The target is a peptidase MA-like domain-containing protein from the Parcubacteria group.

Target sequence: MIFELRQKKNKFLEETYKKSMKELNGFYGINWVKNTPKVFILNSRDDINAVKNEKTEDWVVGWADYGNNIYVLDYTKMKTESSHKDGYSKDQYTALIKHELSHLFLRILTNGSYIPTWLDEGLAIYTSGQNNFKIEPEKFNQFLNFYSKHIEKDKTVYYESGFFVLMLVKRFGKQKLIKFLKSLKGVNNKKEFDNLFSSTYKFKLNYLEVNNIYTK

Starting minibinder sequence: QSRDDRNVLLTVRAVDKDGNRRELSQIAKRAAKLANILTHQVLSITIMIEPDTATITIQEGDVVEKRTVDLKTGSVAEVKAALDEAVEEFLAQ

Backbone model:
């Protein structure tokens, strides 16, 4: 059994990291400047499976752990070690890194409180710019199925969640979203979350009310 | 000093030929935590686990710390403890 961590020198990735941390500090209002996260770069599906201790679907190319770290598949391995057969552009890989970093910022902001998977992934997609690589839905009908991490094998969470966060920011402003996220400290379950959401945004989290706001 | 944190980008190599994925994952998590504690130019952390021994090598700049640990029970806990000791000794230099 061999495990190795080795420093990687890469100007593009180092600049991407610095820019992403600056932008995420700005968005979440955290000022994270000490004990900043590491980016662990994996070279194969086998390395991913070993580190995660599970057999992963080939669309899994990055994650944030419960420490201060993110893991991403090497840019040059996207074609051979993932479902992305055309590889990633520089912009797509930058967005992947920023996506995973965003999970860590949200965890700090909410002090590890209960966060629905759709919100966690939706914020990561929105803040990373990944909506630019996705088709905006005509209506929402899927994202509210994702309240726990046990469905990591279901990639449909990525279809709508980022656009719902976009809608919240566009309709109600970033400051209200950040205030709402900070208010989640101490929330422990879906019922408490949904009640706090409805109290803050003045609508219930269901597709009828969501789509009434979205289409207006 | 976030500007002087030179171990931001690290490549991972994880080889599990014997199907000990759970043990490898636990070691990986501990090594990743230790990499966060080491704030200088950590060039590599290498852990080789054999039935009766573990070899731990930490390199920062020109400084290399190498330890061989006899595995009394072959447990992951022995390897984790040895990693903690190696890091503490490395930081004491």
């Amino acid at each position: 059994m061999i495990f190795e961590l080795r420093q990687k020198k890469n100007k593009f990735l180092e600049e991407t990291y610095k820019k992403s941390m600056k932008e995420l500090n700005g968005f979440y209002g955290i000022n994270w400047v000490k004990n900043t996260p590491k980016v662990f770069i994996l070279n194969s599906r086998d390395d991913i499976n070993a580190v995660k201790n599970e057999k992963t679907e080939d669309w899994v190319v990055g994650w944030a752990d419960y420490g201060n770290n993110i893991y991403v598949l090497d840019y040059t391995k996207m074609k051979t070690e993932s479902s992305h057969k055309d590889g990633y552009s520089k912009d797509q890989y930058t967005a992947l890194i920023k996506h995973e970093l965003s999970h860590l910022f949200l965890r700090i902001l909410t002090n590890g409180s209960y966060i629905p998977t759709w919100l966690d992934e939706g914020l990561a997609i929105y803040t990373s710019g990944q909506n630019n690589f996705k088709i905006e839905p005509e209506k929402f009908n899927q994202f509210l199925n994702f309240y726990s991490k046990h469905i990591e094998k279901d990639k449909t969470v990525y279809y709508e969640s980022g656009f719902f966060v976009l809608m919240l920011v566009k309709r109600f402003g970033k400051q209200k979203l950040i205030k709402f996220l900070k208010s989640l400290k101490g929330v422990n379950n879906k019922k408490e979350f949904d009640n706090l959401f409805s109290s803050t945004y003045k609508f219930k989290l269901n597709y009828l009310e969501v789509n009434n706001i979205y289409t207006k | 000093q976030s500007r002087d944190d030179r171990n931001v980008l690290l490549t991972v190599r994880a080889v599990d030929k014997d199907g000990n994925r759970r043990e490898l994952s636990q070691i990986a998590k501990r090594a990743a935590k230790l990499a966060n504690i080491l704030t200088h130019q950590v060039l590599s952390i290498t852990i080789m686990i054999e039935p009766d021994t573990a070899t731990i090598t930490i390199q920062e700049g020109d400084v290399v710390e190498k330890r061989t640990v006899d595995l009394k029970t072959g447990s992951v806990a022995e390897v984790k403890a040895a990693l903690d000791e190696a890091v503490e000794e490395f930081l004491a230099q």

Every structure and binding outcome here came from a computed prediction, and none was measured.

The first variant carried T46F, on the binder's second strand, where threonine had hydrogen-bonded to and packed against target E4. With T46F, the binder was predicted to hold the target far less firmly. No reliable pose emerged, but phenylalanine lacks a hydroxyl and may have been too bulky beside the glutamate.

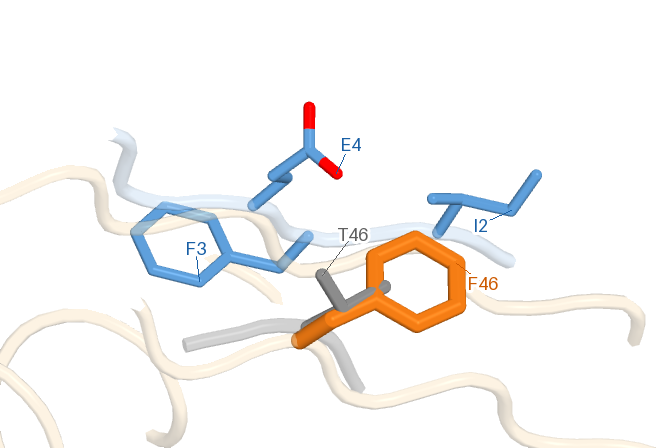
T46F near target I2, F3 and E4, with the old side chain gray, the new one orange and the target's residues blue. Throughout, dashed lines are the polar contacts of just the one model drawn; the text follows the consensus of the predictions, so the two can differ.

V15T/S25D/A32G/A35F changed the binder's first strand and helix. V15 had paired with target I2, S25 had hydrogen-bonded to the target's V51 backbone, A32 had rested on target F40, and A35 had grazed target L5 and K38. These mutations strongly disfavored predicted binding. The complex could not be placed with confidence, and no single mutation could be blamed.

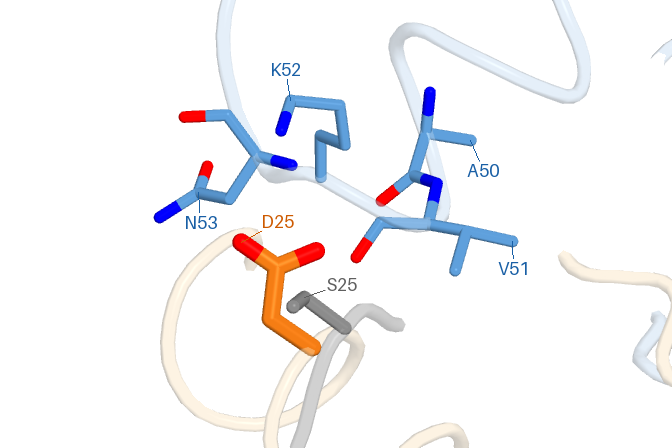
S25D beside target A50, V51, K52 and N53.

I47V shortened a second-strand residue whose backbone had bonded to target F3. It probably left the binder binding far less tightly, according to a prediction that yielded no dependable pose. Valine can make the same backbone bond, so the contacts did not explain the loss.

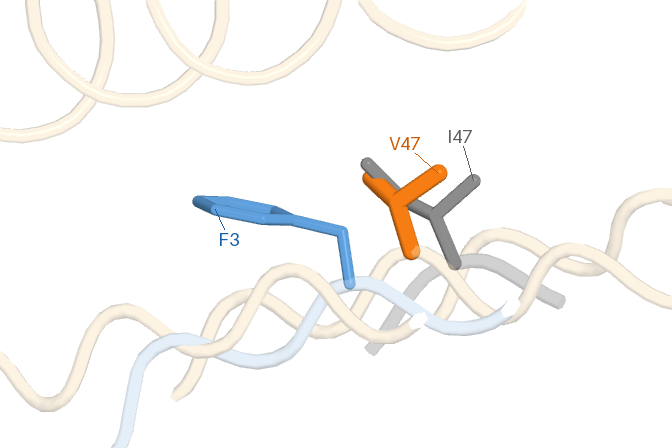
I47V beside target F3.

In R6L/N7R/A14I/T46V, the original R6 and A14 had made hydrogen bonds involving backbone atoms with target Q7 and D47, respectively. Binder N7 had brushed target Q7 and K38, and T46 had bonded to target E4. The modelled hold was far weaker, and the pose uncertain. Position 46 again lost its hydroxyl, though any of the mutations could have contributed.

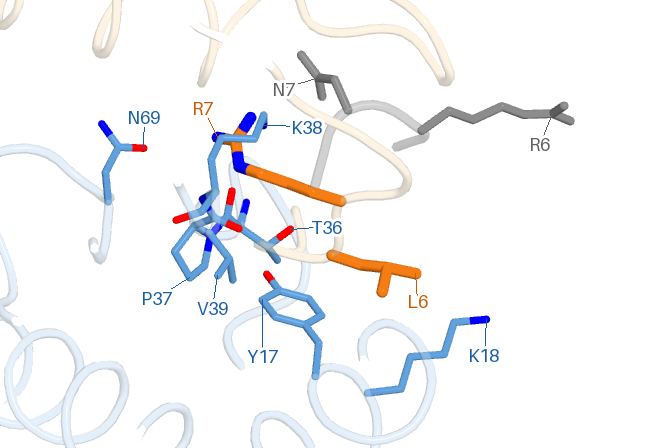
N7R and R6L near target Y17, P37, K38 and V39.

R13S/R21Q/E23Q/I45V came next. Binder R13 and I45 had paired through their backbones with target E4 and L5, while R21 had lain against target N49, A50, N53 and E54, and E23 had skimmed target M1. The set heavily disfavored computed binding and gave no trustworthy pose. Removing long arginine side chains may have cost packing, but this was not tested separately.

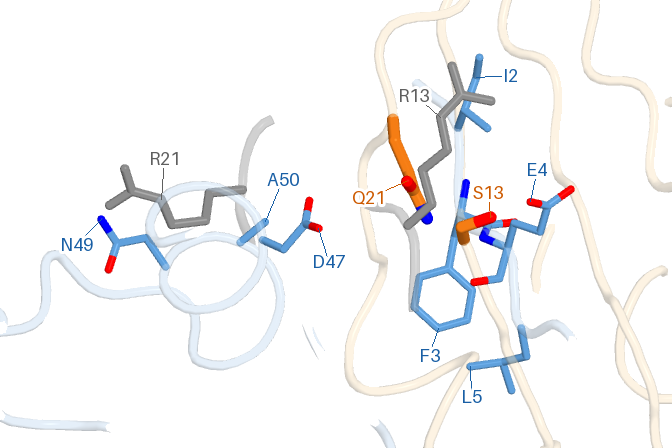
R21Q and R13S near target E4, D47, N49 and A50.

A32I enlarged the helix alanine that had rested on target F40. The prediction was for much tighter binding, and this variant became the baseline. Isoleucine kept F40 and also reached target Y71, suggesting that it filled spare hydrophobic space beside these rings. Elsewhere, binder S25 switched its hydrogen bond from the target's V51 backbone to A50, and binder R22 lost its bond to target N53.

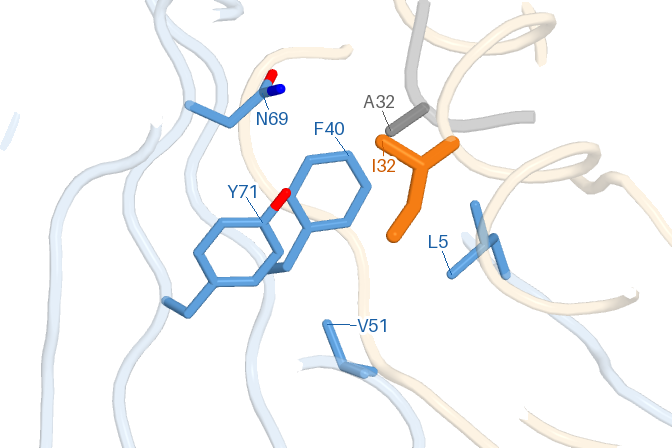
A32I among target L5, F40, V51 and Y71.

On this baseline, N7E/V8I/L10V/N36A altered residues that had hydrogen-bonded to target K38 (N7), V39 (V8), V39 and I41 (L10), and N69 (N36). V8 had also packed on target Y17, and L10 on target R6 and F40. The binder was predicted to hold far less firmly, with no reliable pose. Trimming L10 or removing the N36 amide were plausible but unproven causes.

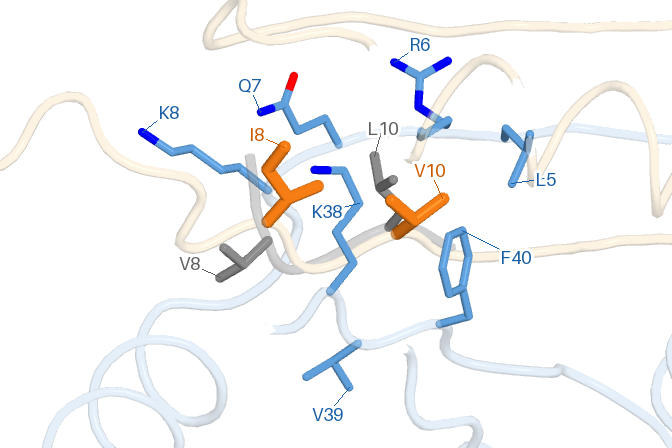
L10V and V8I near target R6, K38, V39 and F40.

I45M replaced the second-strand residue paired with target L5. Its influence on predicted binding was about neutral, and it was not kept. Methionine preserved the backbone bond, which likely let this similarly sized hydrophobic residue stand in.

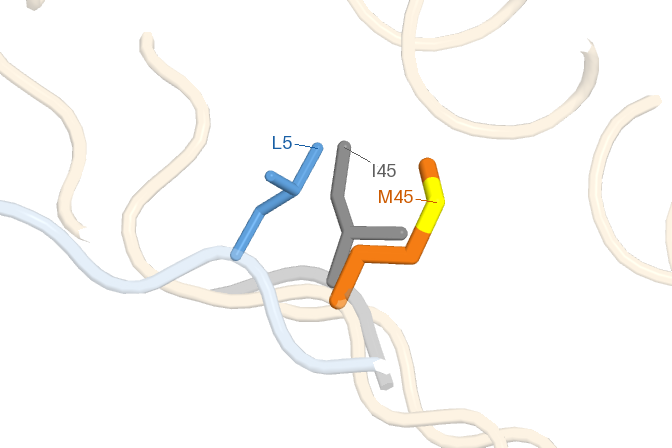
I45M beside target L5.

A31I enlarged a helix alanine that had packed on target F3. The binder was expected to bind far less tightly. Isoleucine added target L5, but binder L10, T11 and R21 lost packing on target R6, K8 and A50, respectively. Extra bulk here probably disturbed the fit elsewhere.

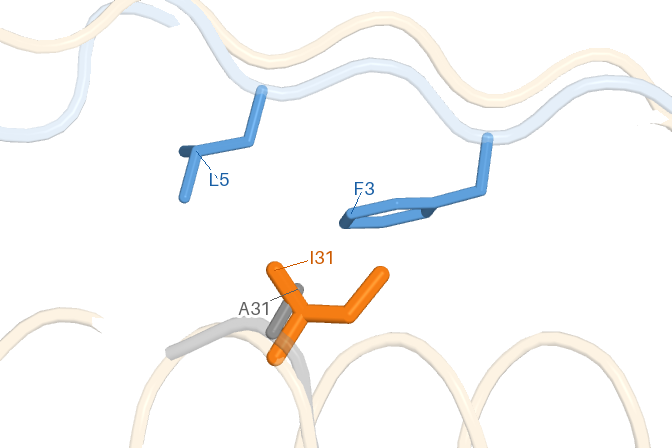
A31I beside target F3 and L5.

D4E/L10Y/I27V/I45M combined the earlier methionine with further mutations. Binder D4 had made no lasting contact, L10 had packed on target R6 and F40, I27 had grazed target F3, and I45 had paired with target L5. The modelled hold was weaker. Y10 added target L5, Q7 and K38, while V27 lost touch with the target. Since I45M alone had been neutral, suspicion fell on the others, possibly a crowded tyrosine.

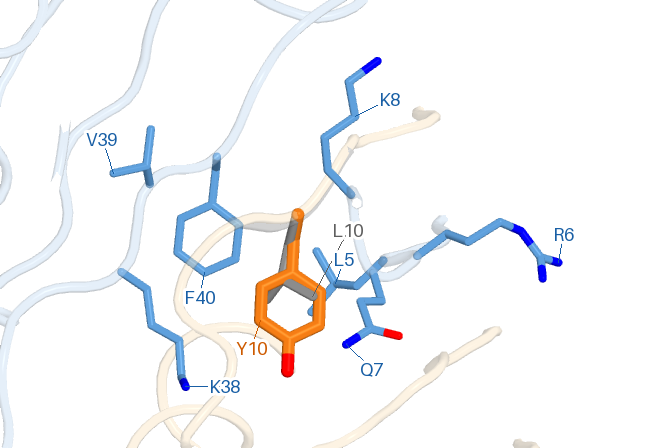
L10Y among target L5, R6, Q7, K38 and F40.

L9F/L43Q/M48E/I49V changed both interface strands. Binder L9 had packed on target K8, L13, E14 and V39, while L43, M48 and I49 had met target Q7, I2 and M1, respectively. Together the mutations favored predicted binding, and all joined the baseline. F9 additionally reached target Y17, and the other positions kept their partners. Aromatic packing was an attractive explanation, although L9F was never tested alone.

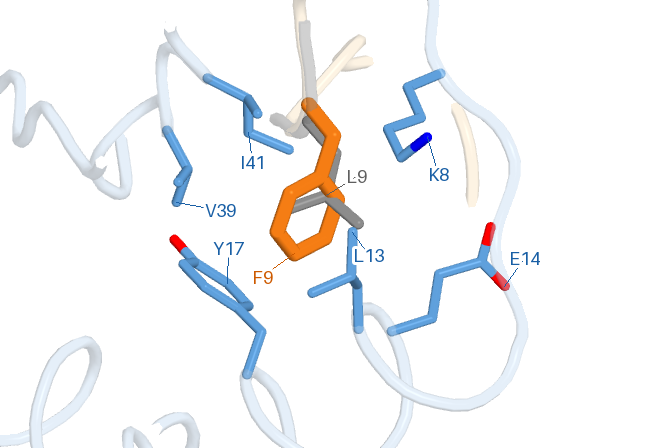
L9F among target K8, L13, E14, Y17 and V39.

L24V shortened a helix leucine that had covered target M1, F3 and A50. Computed binding became less tight. Valine retained only M1, so it was probably too short to span this patch.

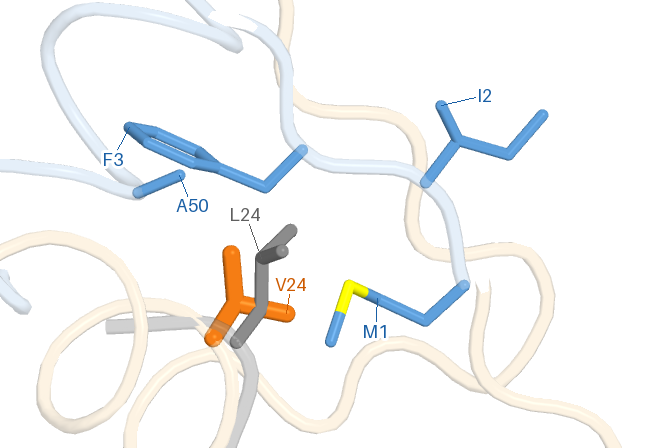
L24V near target M1, F3 and A50.

A28L enlarged another helix alanine facing target F3. With it, the binder was predicted to hold far less firmly. Leucine reached target A50 and V51, but binder A14, V15 and R21 lost packing on target F3, I2 and A50, respectively. The larger side chain may have acted as a wedge.

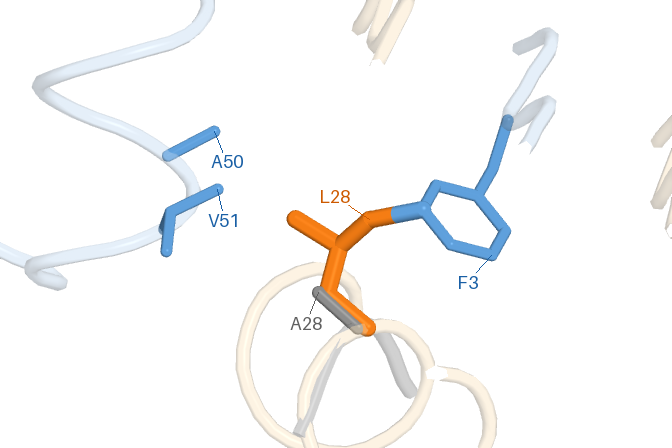
A28L beside target F3, A50 and V51.

L10F/A28Y/A35I/N36F added bulk where L10 had packed on target Q7 and F40, A28 on target F3, and N36 on target K38. A35 had grazed target L5 and K38, and N36 had also bonded to target N69. The combination strongly disfavored modelled binding. Each new side chain gained packing, but the N69 hydrogen bond vanished. Binder A14 and V15 lost the same contacts as with A28L, pointing to crowding at position 28 as one possible cause.

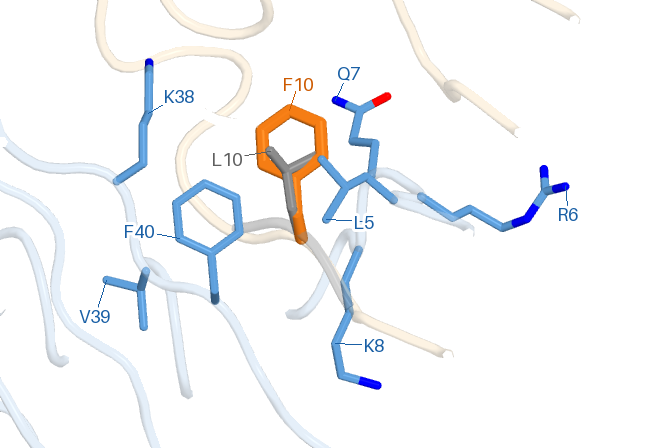
L10F near target R6, Q7, V39 and F40.

T11D placed a charge on the first strand, where threonine had bonded to the target's R6 backbone and packed on target K8 and I41. Predicted binding stayed about as tight, and the baseline stood. Aspartate formed a salt bridge with target K8, but lost a side-chain hydrogen bond and the I41 packing, and sat near the like-charged target D74. These effects may have cancelled.

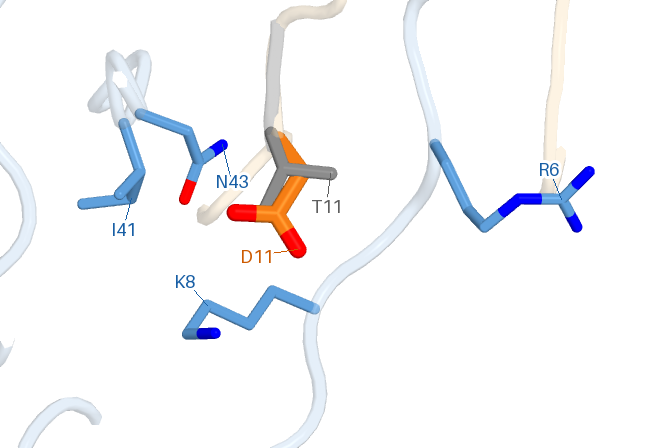
T11D near target R6, K8 and I41.

F9D replaced the ring lying against target K8, L13, E14, Y17 and V39. The computed hold was far weaker, with no credible pose. A short acidic side chain was presumably ill suited to a largely hydrophobic site bordered by a glutamate.

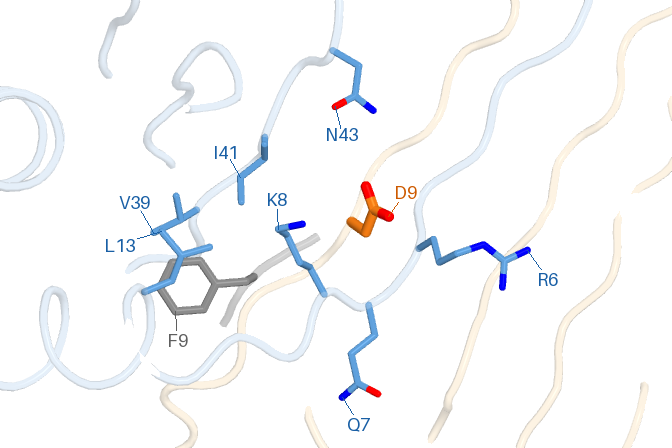
F9D near target K8, L13, V39 and I41.

K29R exchanged a helix lysine that had only brushed target V51. Its influence on predicted binding was about neutral, so it was not adopted. Arginine merely skimmed target V51, K52 and N53, probably too peripheral to matter.

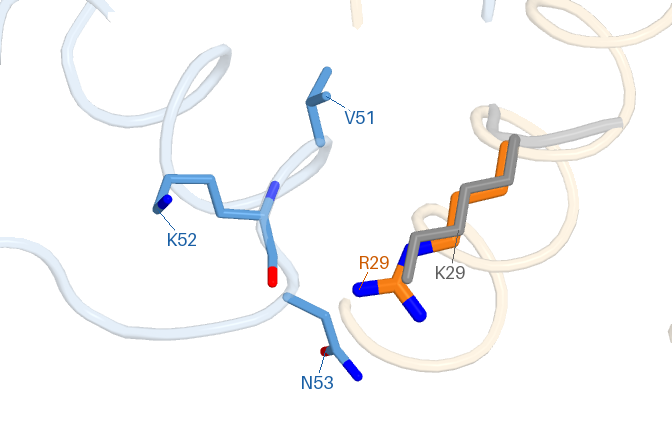
K29R near target V51, K52 and N53.

The best design overall was therefore L9F/A32I/L43Q/M48E/I49V, with a confidently modelled interface and predicted binding far stronger than at the start.

Final sequence: QSRDDRNVFLTVRAVDKDGNRRELSQIAKRAIKLANILTHQVQSITIEVEPDTATITIQEGDVVEKRTVDLKTGSVAEVKAALDEAVEEFLAQ

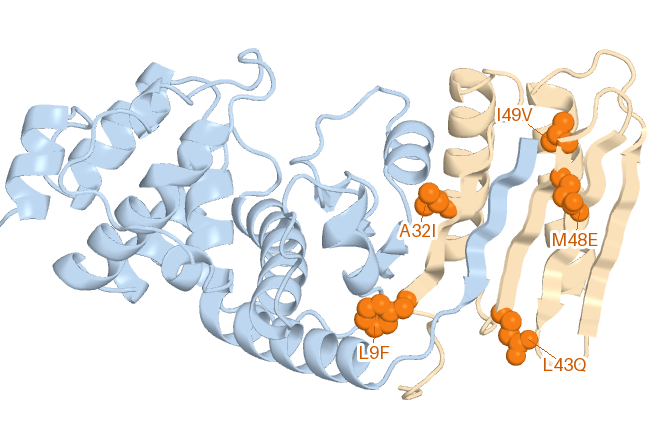
The final complex, with the target pale blue, the binder pale orange and the side chains that differ from the start as orange spheres.

The predictions favor a binder whose strands pair along both sides of the target's N-terminal strand. Binder positions 8–15 bond to target I2–K8 and also to V39 and I41, while positions 43–49 bond to target M1–Q7. On that framework, they favor a large hydrophobic residue at binder position 9, facing target L13, Y17 and V39, and isoleucine at 32, against target F40 and Y71. Around target F3, they favor leucine's reach at binder position 24 and small alanines at 28 and 31.

Binder T46 and I47 are best retained, as is L10, although it was only changed in combination. M45, D11 and R29 were each tolerated in the binder without gain. The predictions argue against an acid at position 9, a ring at 46, shortening 24 or 47, and bulk at 28 or 31, where new local contacts came with losses elsewhere.